Client: How does a binder grip a site where greasy side chains lie among charged ones, beside a strand whose backbone needs hydrogen-bond partners? My target is the Eubacteriales large-subunit ribosomal protein L7AE, and my binder is a nanobody.

Target: MSENRIYSFIGLARKAGKVAAGDCAVESAIKRGKAACVILSEDASPNTEKKYLGICGAKGIPIIRFGARQRLGEILGKEMYSVIAVTDMGFASRIEEMIQDESNHDKLR

Starting nanobody: QVQLVESGGGLVQVGGSLRLSCVVSGSFFLPASMGWYRQAPGKRREMVADITIGGNTEYAGSVKGRFTISRDNAKKTSYLQMNNVKPEDTGVYYCRLTSVLDYWGQGTQVTVSS

Predicted starting complex, target first:
């Protein structure tokens, strides 16, 4: 399973209205109890990382490291996004499954 | 795949102490919480302790004041310090990691004897 499939699935979640993208939208989703998980880009700044590890830790919200800011921006219709929230448990579960399966792809013969 | 490996179980005398460890391997993202559950013979699996990534803790009433959960995020490890153990603490202790999905260890036996 490749990263392209994971990015495409995040795009589907956005089209279904299940993604909050960017710092302000993600904080709002967390505050309202709507965030099933937070995705933090692997190239997010240390300050952004520290912020969302703190918020998600305090609220018990799963945080997933995945992707690059530019690629997340492209699928979500902007230049870059360091952080997004997935607001649906089904989409969030599937994304985590896809990321977990990536590390075992070579053993599927 | 994510694997949870418990260690530190065994035989302990009433009033004694025991420390359980759970190491998470194969994970590439940071879980929201880690926890310990236990199952005695003939009983349902029950929550013992939980700790969020930020260090907030919750305990079952039957162990509060006697057990302490902690975590080391750099080592991807959860600890359960069991003090002043009672016969009722006997059972299989399971580590749980909660992200969007739940992951469980295979369990470690704790037996409290007089």
């Amino acid at each position: 399973m490749s990263e392209n499939r994971i990015y495409s699935f995040i795009g589907l979640a956005r089209k279904a209205g299940k993604v909050a993208a960017g710092d302000c939208a993600v904080e709002s989703a967390i505050k309202r109890g709507k965030a099933a998980c937070v995705i933090l880009s692997e190239d997010a700044s240390p300050n952004t990382e520290k912020k969302y590890l703190g918020i998600c830790g305090a609220k018990g919200i799963p945080i997933i490291r995945f992707g690059a800011r530019q690629r997340l921006g492209e699928i979500l219709g902007k230049e870059m996004y360091s952080v997004i929230a997935v607001t649906d448990m089904g989409f969030a579960s599937r994304i985590e499954e896809m990321i977990q399966d990536e590390s075992n792809h070579d053993k599927l013969r | 795949q994510v694997q949870l490996v418990e260690s530190g179980g065994g035989l302990v005398q009433v009033g004694g102490s025991l420390r359980l460890s759970c190491v998470v391997s194969g994970s590439f993202f940071l879980p929201a919480s880690m926890g310990w559950y236990r199952q005695a013979p003939g009983k349902r699996r029950e929550m013992v302790a939980d700790i969020t990534i930020g260090g907030n803790t919750e305990y079952a009433g039957s162990v509060k004041g006697r057990f302490t959960i902690s975590r080391d995020n750099a080592k991807k490890t959860s600890y359960l310090q069991m003090n002043n153990v009672k016969p009722e603490d006997t059972g299989v202790y399971y580590c749980r990691l909660t992200s969007v999905l739940d992951y469980w260890g295979q369990g470690t036996q704790v037996t409290v004897s007089s």

Consultant: It has to cover nonpolar surface without stranding polar groups. Here CDR1 lies along the target's strand at Ile63 and Ile64, CDR2 touches the helical Gly57, and CDR3 meets the helix bearing Ser93 and Glu96. Numbering is sequential, without an antibody scheme. All structures and binding effects are computed from a model of the interface, not measured.

Client: Each mutant alters the parent sequence, the best binder so far. What about S99Y with L101Y in CDR3? Ser99 hydrogen-bonds to target Glu96, and Leu101 rests against target Ser93 and Glu96.

Consultant: Predicted binding is greatly reduced, and no reliable pose emerges. The rings may crowd the helix, though neither is tested alone.

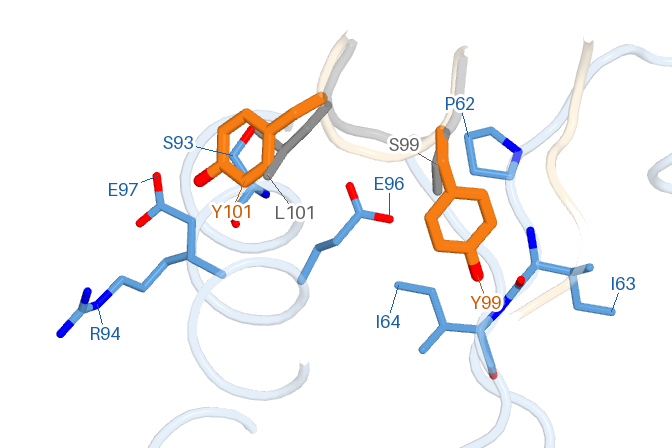
S99Y and L101Y overlaid on the parent pose near target Ser93 and Glu96, with old side chains gray, new ones orange and target residues blue. Each close-up shows one of several predicted models, with close polar atoms joined by dashes; the text counts only contacts that most of the models share.

Client: And Y103L? This CDR3 tyrosine only grazes target Glu96 and Gln100.

Consultant: The calculation strongly disfavors it and cannot place the binder confidently. Such light contacts don't explain that; perhaps the ring supports the loop.

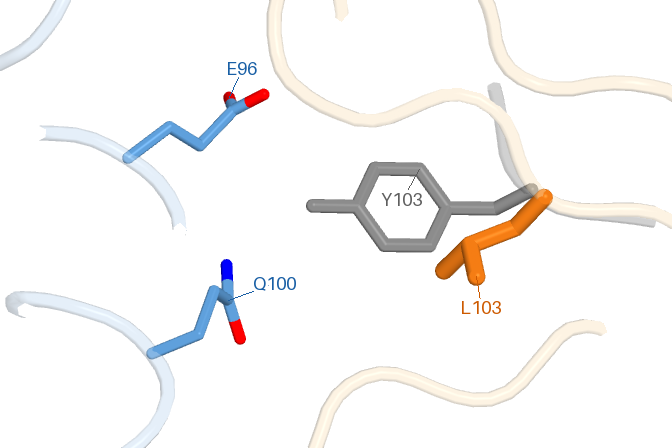
Y103L overlaid on the parent pose, with target Glu96 and Gln100.

Client: What does S27W do in CDR1, where the serine has no lasting target contact?

Consultant: It is predicted to strengthen binding and becomes the parent sequence. Tryptophan makes no lasting contact either, but binder Phe28 gains packing on target Ile64 and a backbone hydrogen bond with target Arg65. The benefit seems indirect, through how the loop sits.

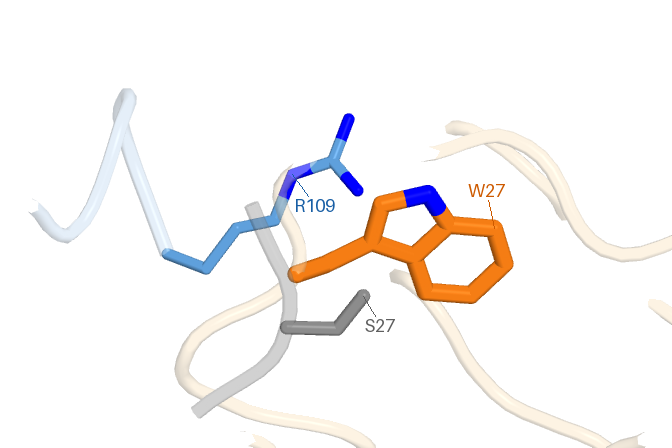
S27W, with target Arg109.

Client: How about L101N? The leucine lies against target Ser93, Glu96 and Glu97, and its backbone bonds to Glu96.

Consultant: That is expected to reduce affinity. Asparagine hydrogen-bonds to Ser93 and Glu96, but packs only on Ser93, and binder Ile53 leaves target Gly57. In this parent, the new bonds apparently don't repay the lost packing.

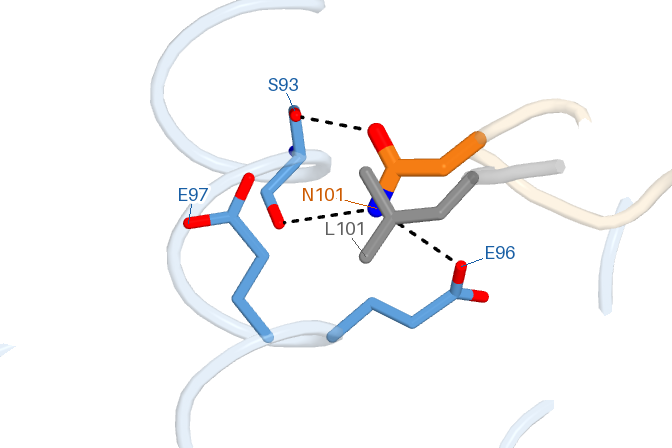
L101N, with target Ser93, Glu96 and Glu97.

Client: Suppose we pair W27S with A32G in CDR1? Trp27 has no steady partner, while Ala32 touches target Pro62.

Consultant: The pair is predicted to destabilize the complex. Neither new residue holds a contact, and binder Phe28 loses its bond to target Arg65. That fits undoing the tryptophan's effect, though losing alanine's methyl may also matter.

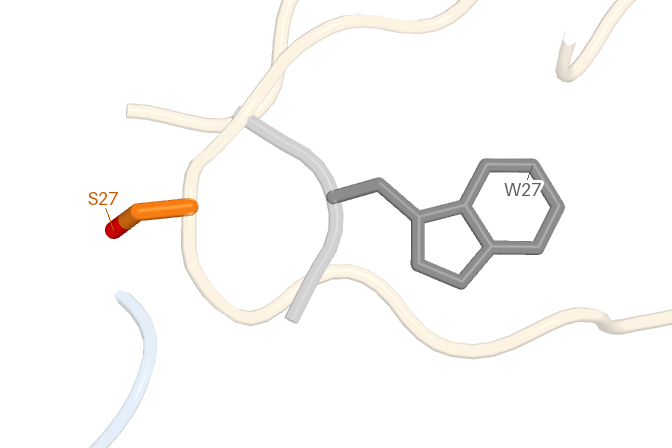
W27S, with the old binder overlaid on the new pose and no target residue near enough to draw.

Client: What of F28L with L30I? Phe28 covers target Ile64, Glu96, Ile99 and Gln100 and bonds to Arg65's backbone. Leu30 touches target Leu53 and bonds to Ile63's backbone.

Consultant: Predicted binding is reduced. Both backbone bonds survive and Ile30 keeps leucine's contacts, but Leu28 packs only on target Ile99. The smaller footprint is the likelier cause.

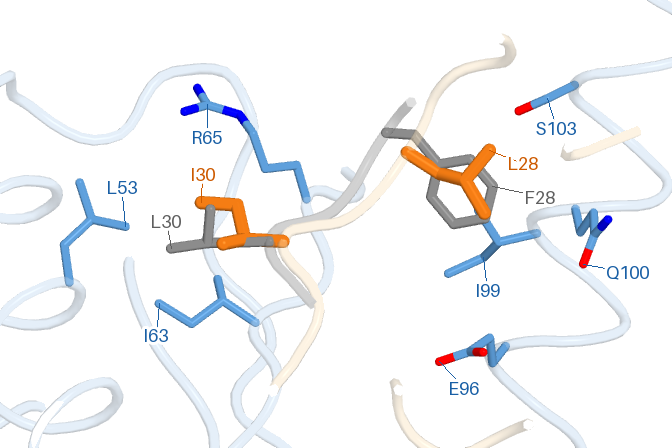
F28L and L30I, with target Leu53, Ile63, Arg65 and Ile99.

Client: And Y103Q? In this parent, the tyrosine hydrogen-bonds to target Glu96.

Consultant: It is predicted to weaken binding sharply, leaving no dependable pose. Glutamine can donate hydrogen bonds, but presumably lacks the ring's reach and rigidity.

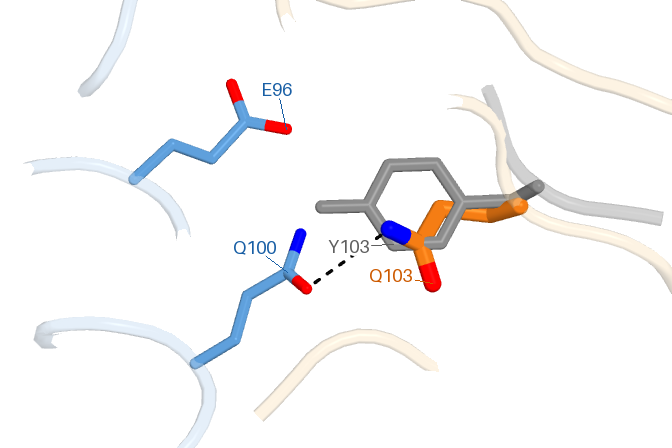
Y103Q, with target Glu96 and Gln100.

Client: What happens with F28D and F29L? Phe28 spans the patch around target Ile64 and Ile99, and Phe29 also leans on Ile64.

Consultant: This mutant is heavily disfavored by the calculation. The pose moves; Leu29 keeps Ile64, while Asp28 forms a salt bridge with target Arg65. An exposed ion pair probably cannot replace the ring's packing and the backbone bond.

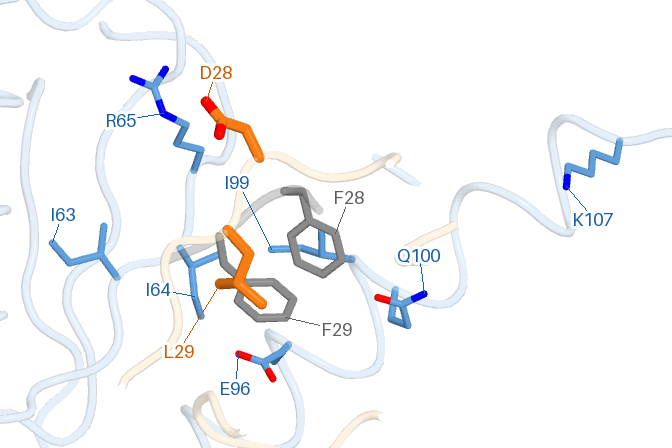
F28D and F29L, with target Ile64, Arg65 and Ile99.

Client: Take F28P, F29K and I53L. Both phenylalanines contact target Ile64, and CDR2's Ile53 touches target Gly57.

Consultant: Expected affinity falls steeply, with no trustworthy pose. Proline lacks a backbone NH for strand pairing, and lysine brings charge to nonpolar surface, but the blame can't be divided.

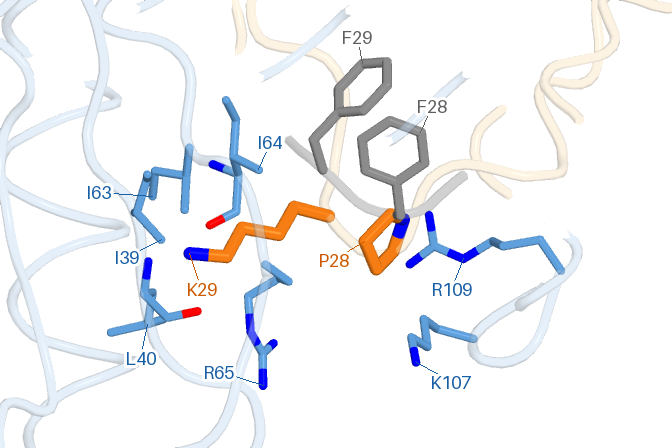
F28P and F29K overlaid on the parent pose, with target Ile63, Ile64 and Arg65.

Client: What about L30G with S99Q? Leu30 contacts target Leu53 and Ile63, and Ser99 bonds to target Glu96.

Consultant: They are predicted to destabilize the complex severely, and the binder's position is uncertain. Glycine removes packing and loosens the backbone, while glutamine may be too long for serine's place.

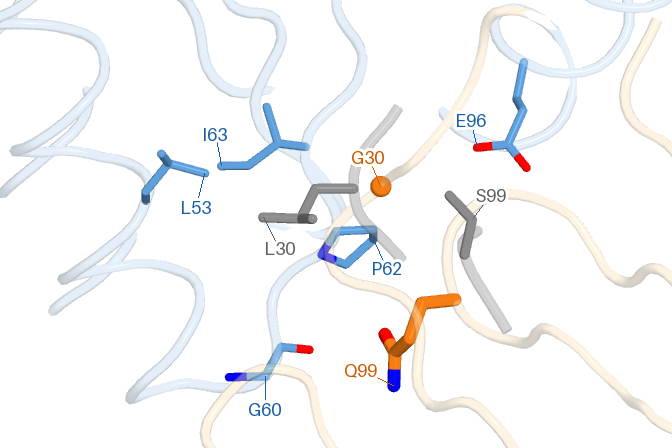
L30G and S99Q overlaid on the parent pose, with target Leu53, Ile63 and Glu96.

Client: And I53Y alone, where isoleucine meets target Gly57?

Consultant: Predicted binding is much reduced, without a credible pose. The ring may be hard to accommodate with this parent's loops, though no contacts show why.

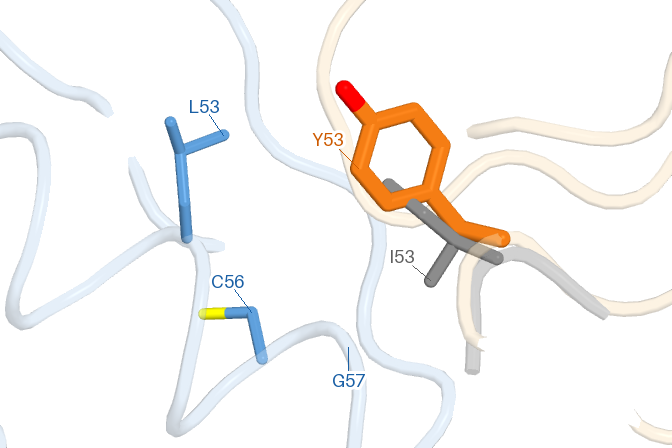
I53Y overlaid on the parent pose, with target Leu53, Cys56 and Gly57.

Client: Suppose I53Y comes with F28I and F29L? That changes the contact at target Gly57 and both rings on target Ile64.

Consultant: The combination is predicted to weaken binding. Tyr53 reaches Gly57, but the pose shifts: Ile28 moves to target Gln100 and Ser103, and Leu29 covers target Ile64, Glu96 and Ile99. The backbone bonds to target Ile63 and Arg65 vanish, a plausible cost.

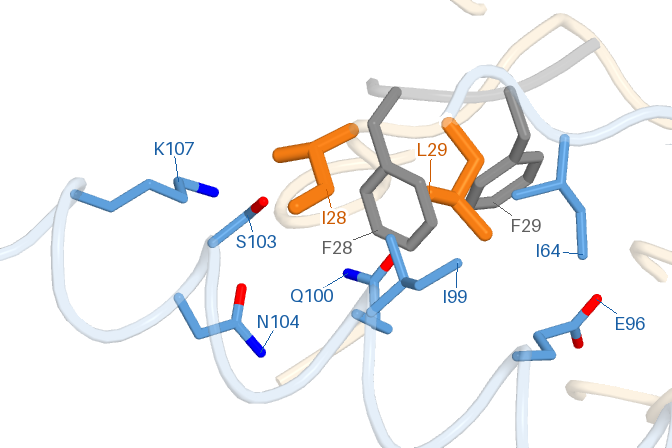
F28I and F29L, with target Ile64, Ile99, Gln100 and Ser103.

Client: And just F28I and F29L, replacing those rings on target Ile64?

Consultant: They are expected to enhance affinity, and both enter the parent sequence. Ile28 only brushes the target, while Leu29 packs on target Ile63 and Arg65 and bonds to Ile63's backbone. Binder Trp27 takes over Phe28's job, covering target Ile64 and Glu96 and pairing with Arg65's backbone. The loop seems to slip along the strand, bringing a larger ring onto the patch.

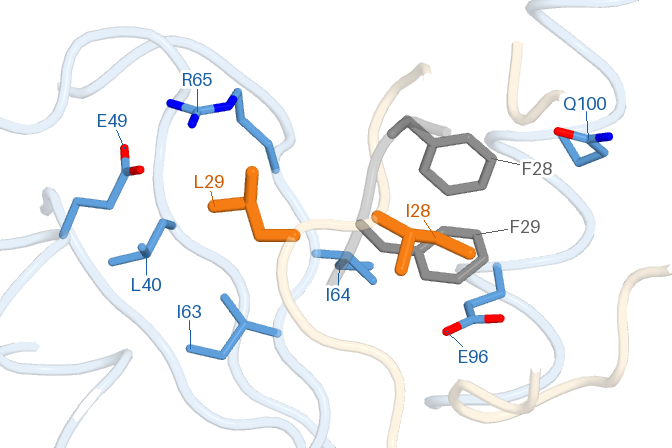
F28I and F29L, with target Ile63, Ile64, Arg65 and Glu96.

Client: How do A32K, I53Y and N56S fare? Ala32 touches target Pro62, Ile53 contacts target Gly57, Gly60 and Ile61, and CDR2's Asn56 has no steady partner.

Consultant: The calculation disfavors them strongly. Lys32 and Ser56 hold no contact, and Tyr53 just skims target Gly60. Binder Trp27 loses its hold on target Ile64, Arg65 and Glu96, which likely matters, though no single replacement can be blamed.

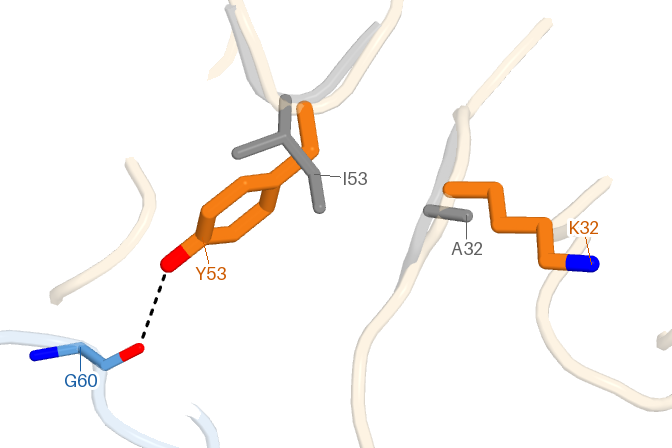
A32K and I53Y, with the old binder overlaid on the new pose near target Gly60.

Client: What about W27S, I28F and L101N? Trp27 covers target Ile64, Glu96, Ile99 and Gln100, Ile28 brushes the strand, and Leu101 rests on the helix around target Ser93.

Consultant: Predicted binding is reduced. Asn101 bonds to target Ser93 and Glu96, but Ser27 and Phe28 make only glancing contacts. The patch probably suffers from losing its aromatic cover.

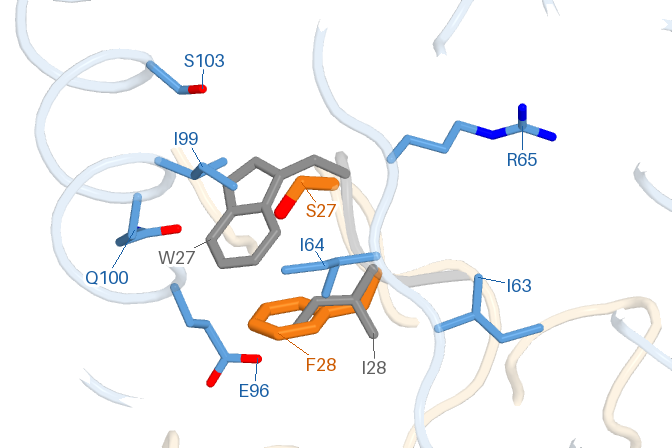
W27S and I28F, with target Ile64, Arg65, Glu96 and Ile99.

Client: And Y103E? The tyrosine bonds to target Glu96 and packs on target Gln100.

Consultant: It is predicted to destabilize the complex. Glutamate hardly reaches Gln100, and binder Ser99 loses its bond to Glu96, although binder Lys76 gains a salt bridge with target Glu49. Losing the ring and approaching Glu96 with like charge could both hurt.

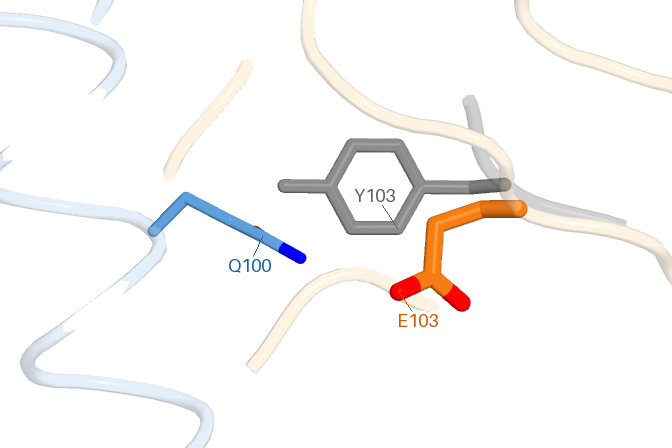
Y103E, with the old binder overlaid on the new pose near target Gln100.

Client: Consider A32K, I53Y and L101N. The old residues meet the target at Pro62, around Gly57 and around Ser93, respectively.

Consultant: Predicted binding is improved, and all three join the parent sequence. Lys32 packs on target Pro62, Tyr53 on Gly57, and Asn101 hydrogen-bonds to Ser93's side chain and backbone. Binder Leu29 also gains target Leu53. Each replacement appeared in disfavored mutants, so the gain seems to depend on context, and the contacts don't single out a cause.

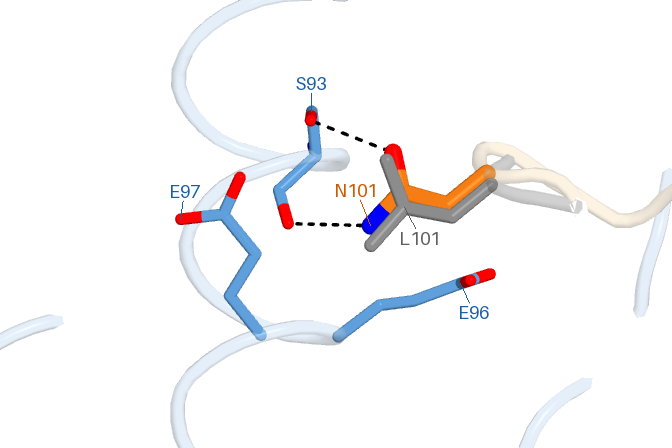
L101N, with target Ser93, Glu96 and Glu97.

Client: What of S99G with N101P? Ser99 bonds to target Glu96, and Asn101 to target Ser93 and, through its backbone, Glu96.

Consultant: They are expected to reduce affinity drastically, and no convincing pose is found. Glycine has no hydroxyl and proline no NH, so the polar anchoring presumably fails.

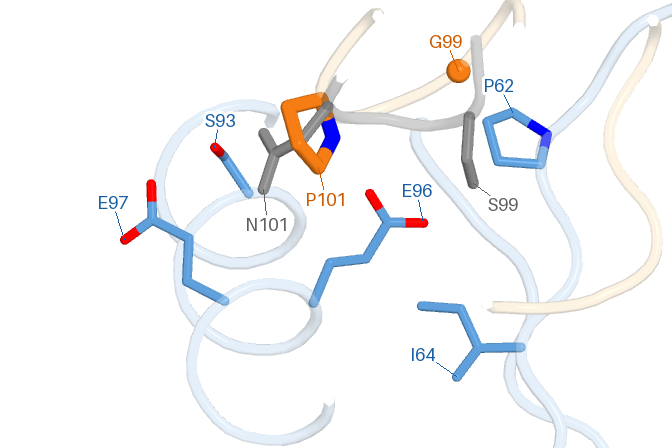
S99G and N101P, with target Ser93 and Glu96.

Client: And S99W, at that serine bonded to target Glu96?

Consultant: It is predicted to weaken binding greatly. Tryptophan packs on target Cys37, Pro62, Ile64 and Glu96, but serine's bond goes, binder Val100 leaves Cys37, and binder Asn101 loses its bonds to target Ser93. The bulk apparently displaces well-placed neighbors.

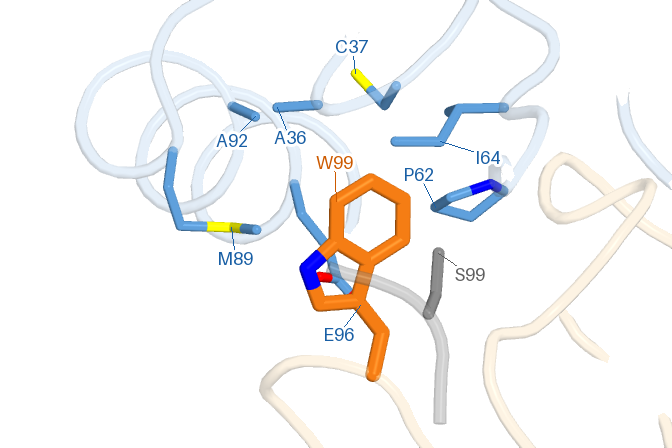
S99W, with target Cys37, Pro62, Ile64 and Glu96.

Client: Which design comes out best?

Consultant: The one carrying S27W, F28I, F29L, A32K, I53Y and L101N. Its modelled interface is confident, and predicted binding is far better than at the start.

Final nanobody: QVQLVESGGGLVQVGGSLRLSCVVSGWILLPKSMGWYRQAPGKRREMVADITYGGNTEYAGSVKGRFTISRDNAKKTSYLQMNNVKPEDTGVYYCRLTSVNDYWGQGTQVTVSS

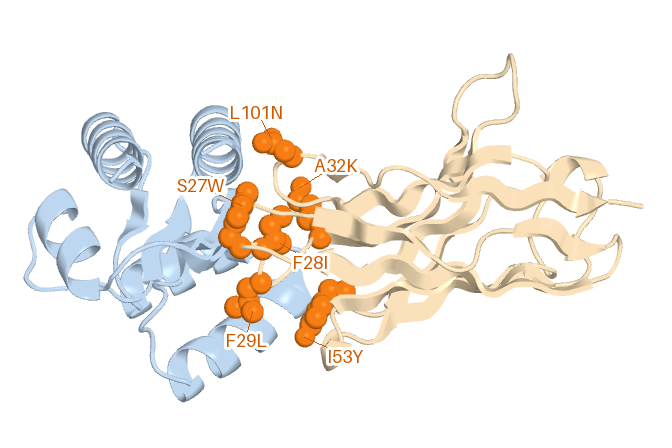
The final complex, target pale blue and binder pale orange, with changed side chains as orange spheres.

Client: So what does this target want?

Consultant: The predictions favor a CDR1 that pairs its backbone with target Ile63 and Arg65. An aromatic, here Trp27, covers target Ile64 and Ile99, while the aliphatic Leu29 and Leu30 pack on target Leu53 and Ile63.

In CDR3, they favor surrounding target Glu96 with hydrogen bonds from the small Ser99, the aromatic Tyr103 and the backbone at 100 and 101, with Val100 against target Cys37 and Ala92. Lys32, Tyr53 and Asn101 are favored as a set, with no evidence that any helps alone.

They argue against bulk at binder position 99, removing the ring at 103, uncovering the nonpolar patch, and proline or glycine at the anchoring positions, although those two appear only alongside other replacements.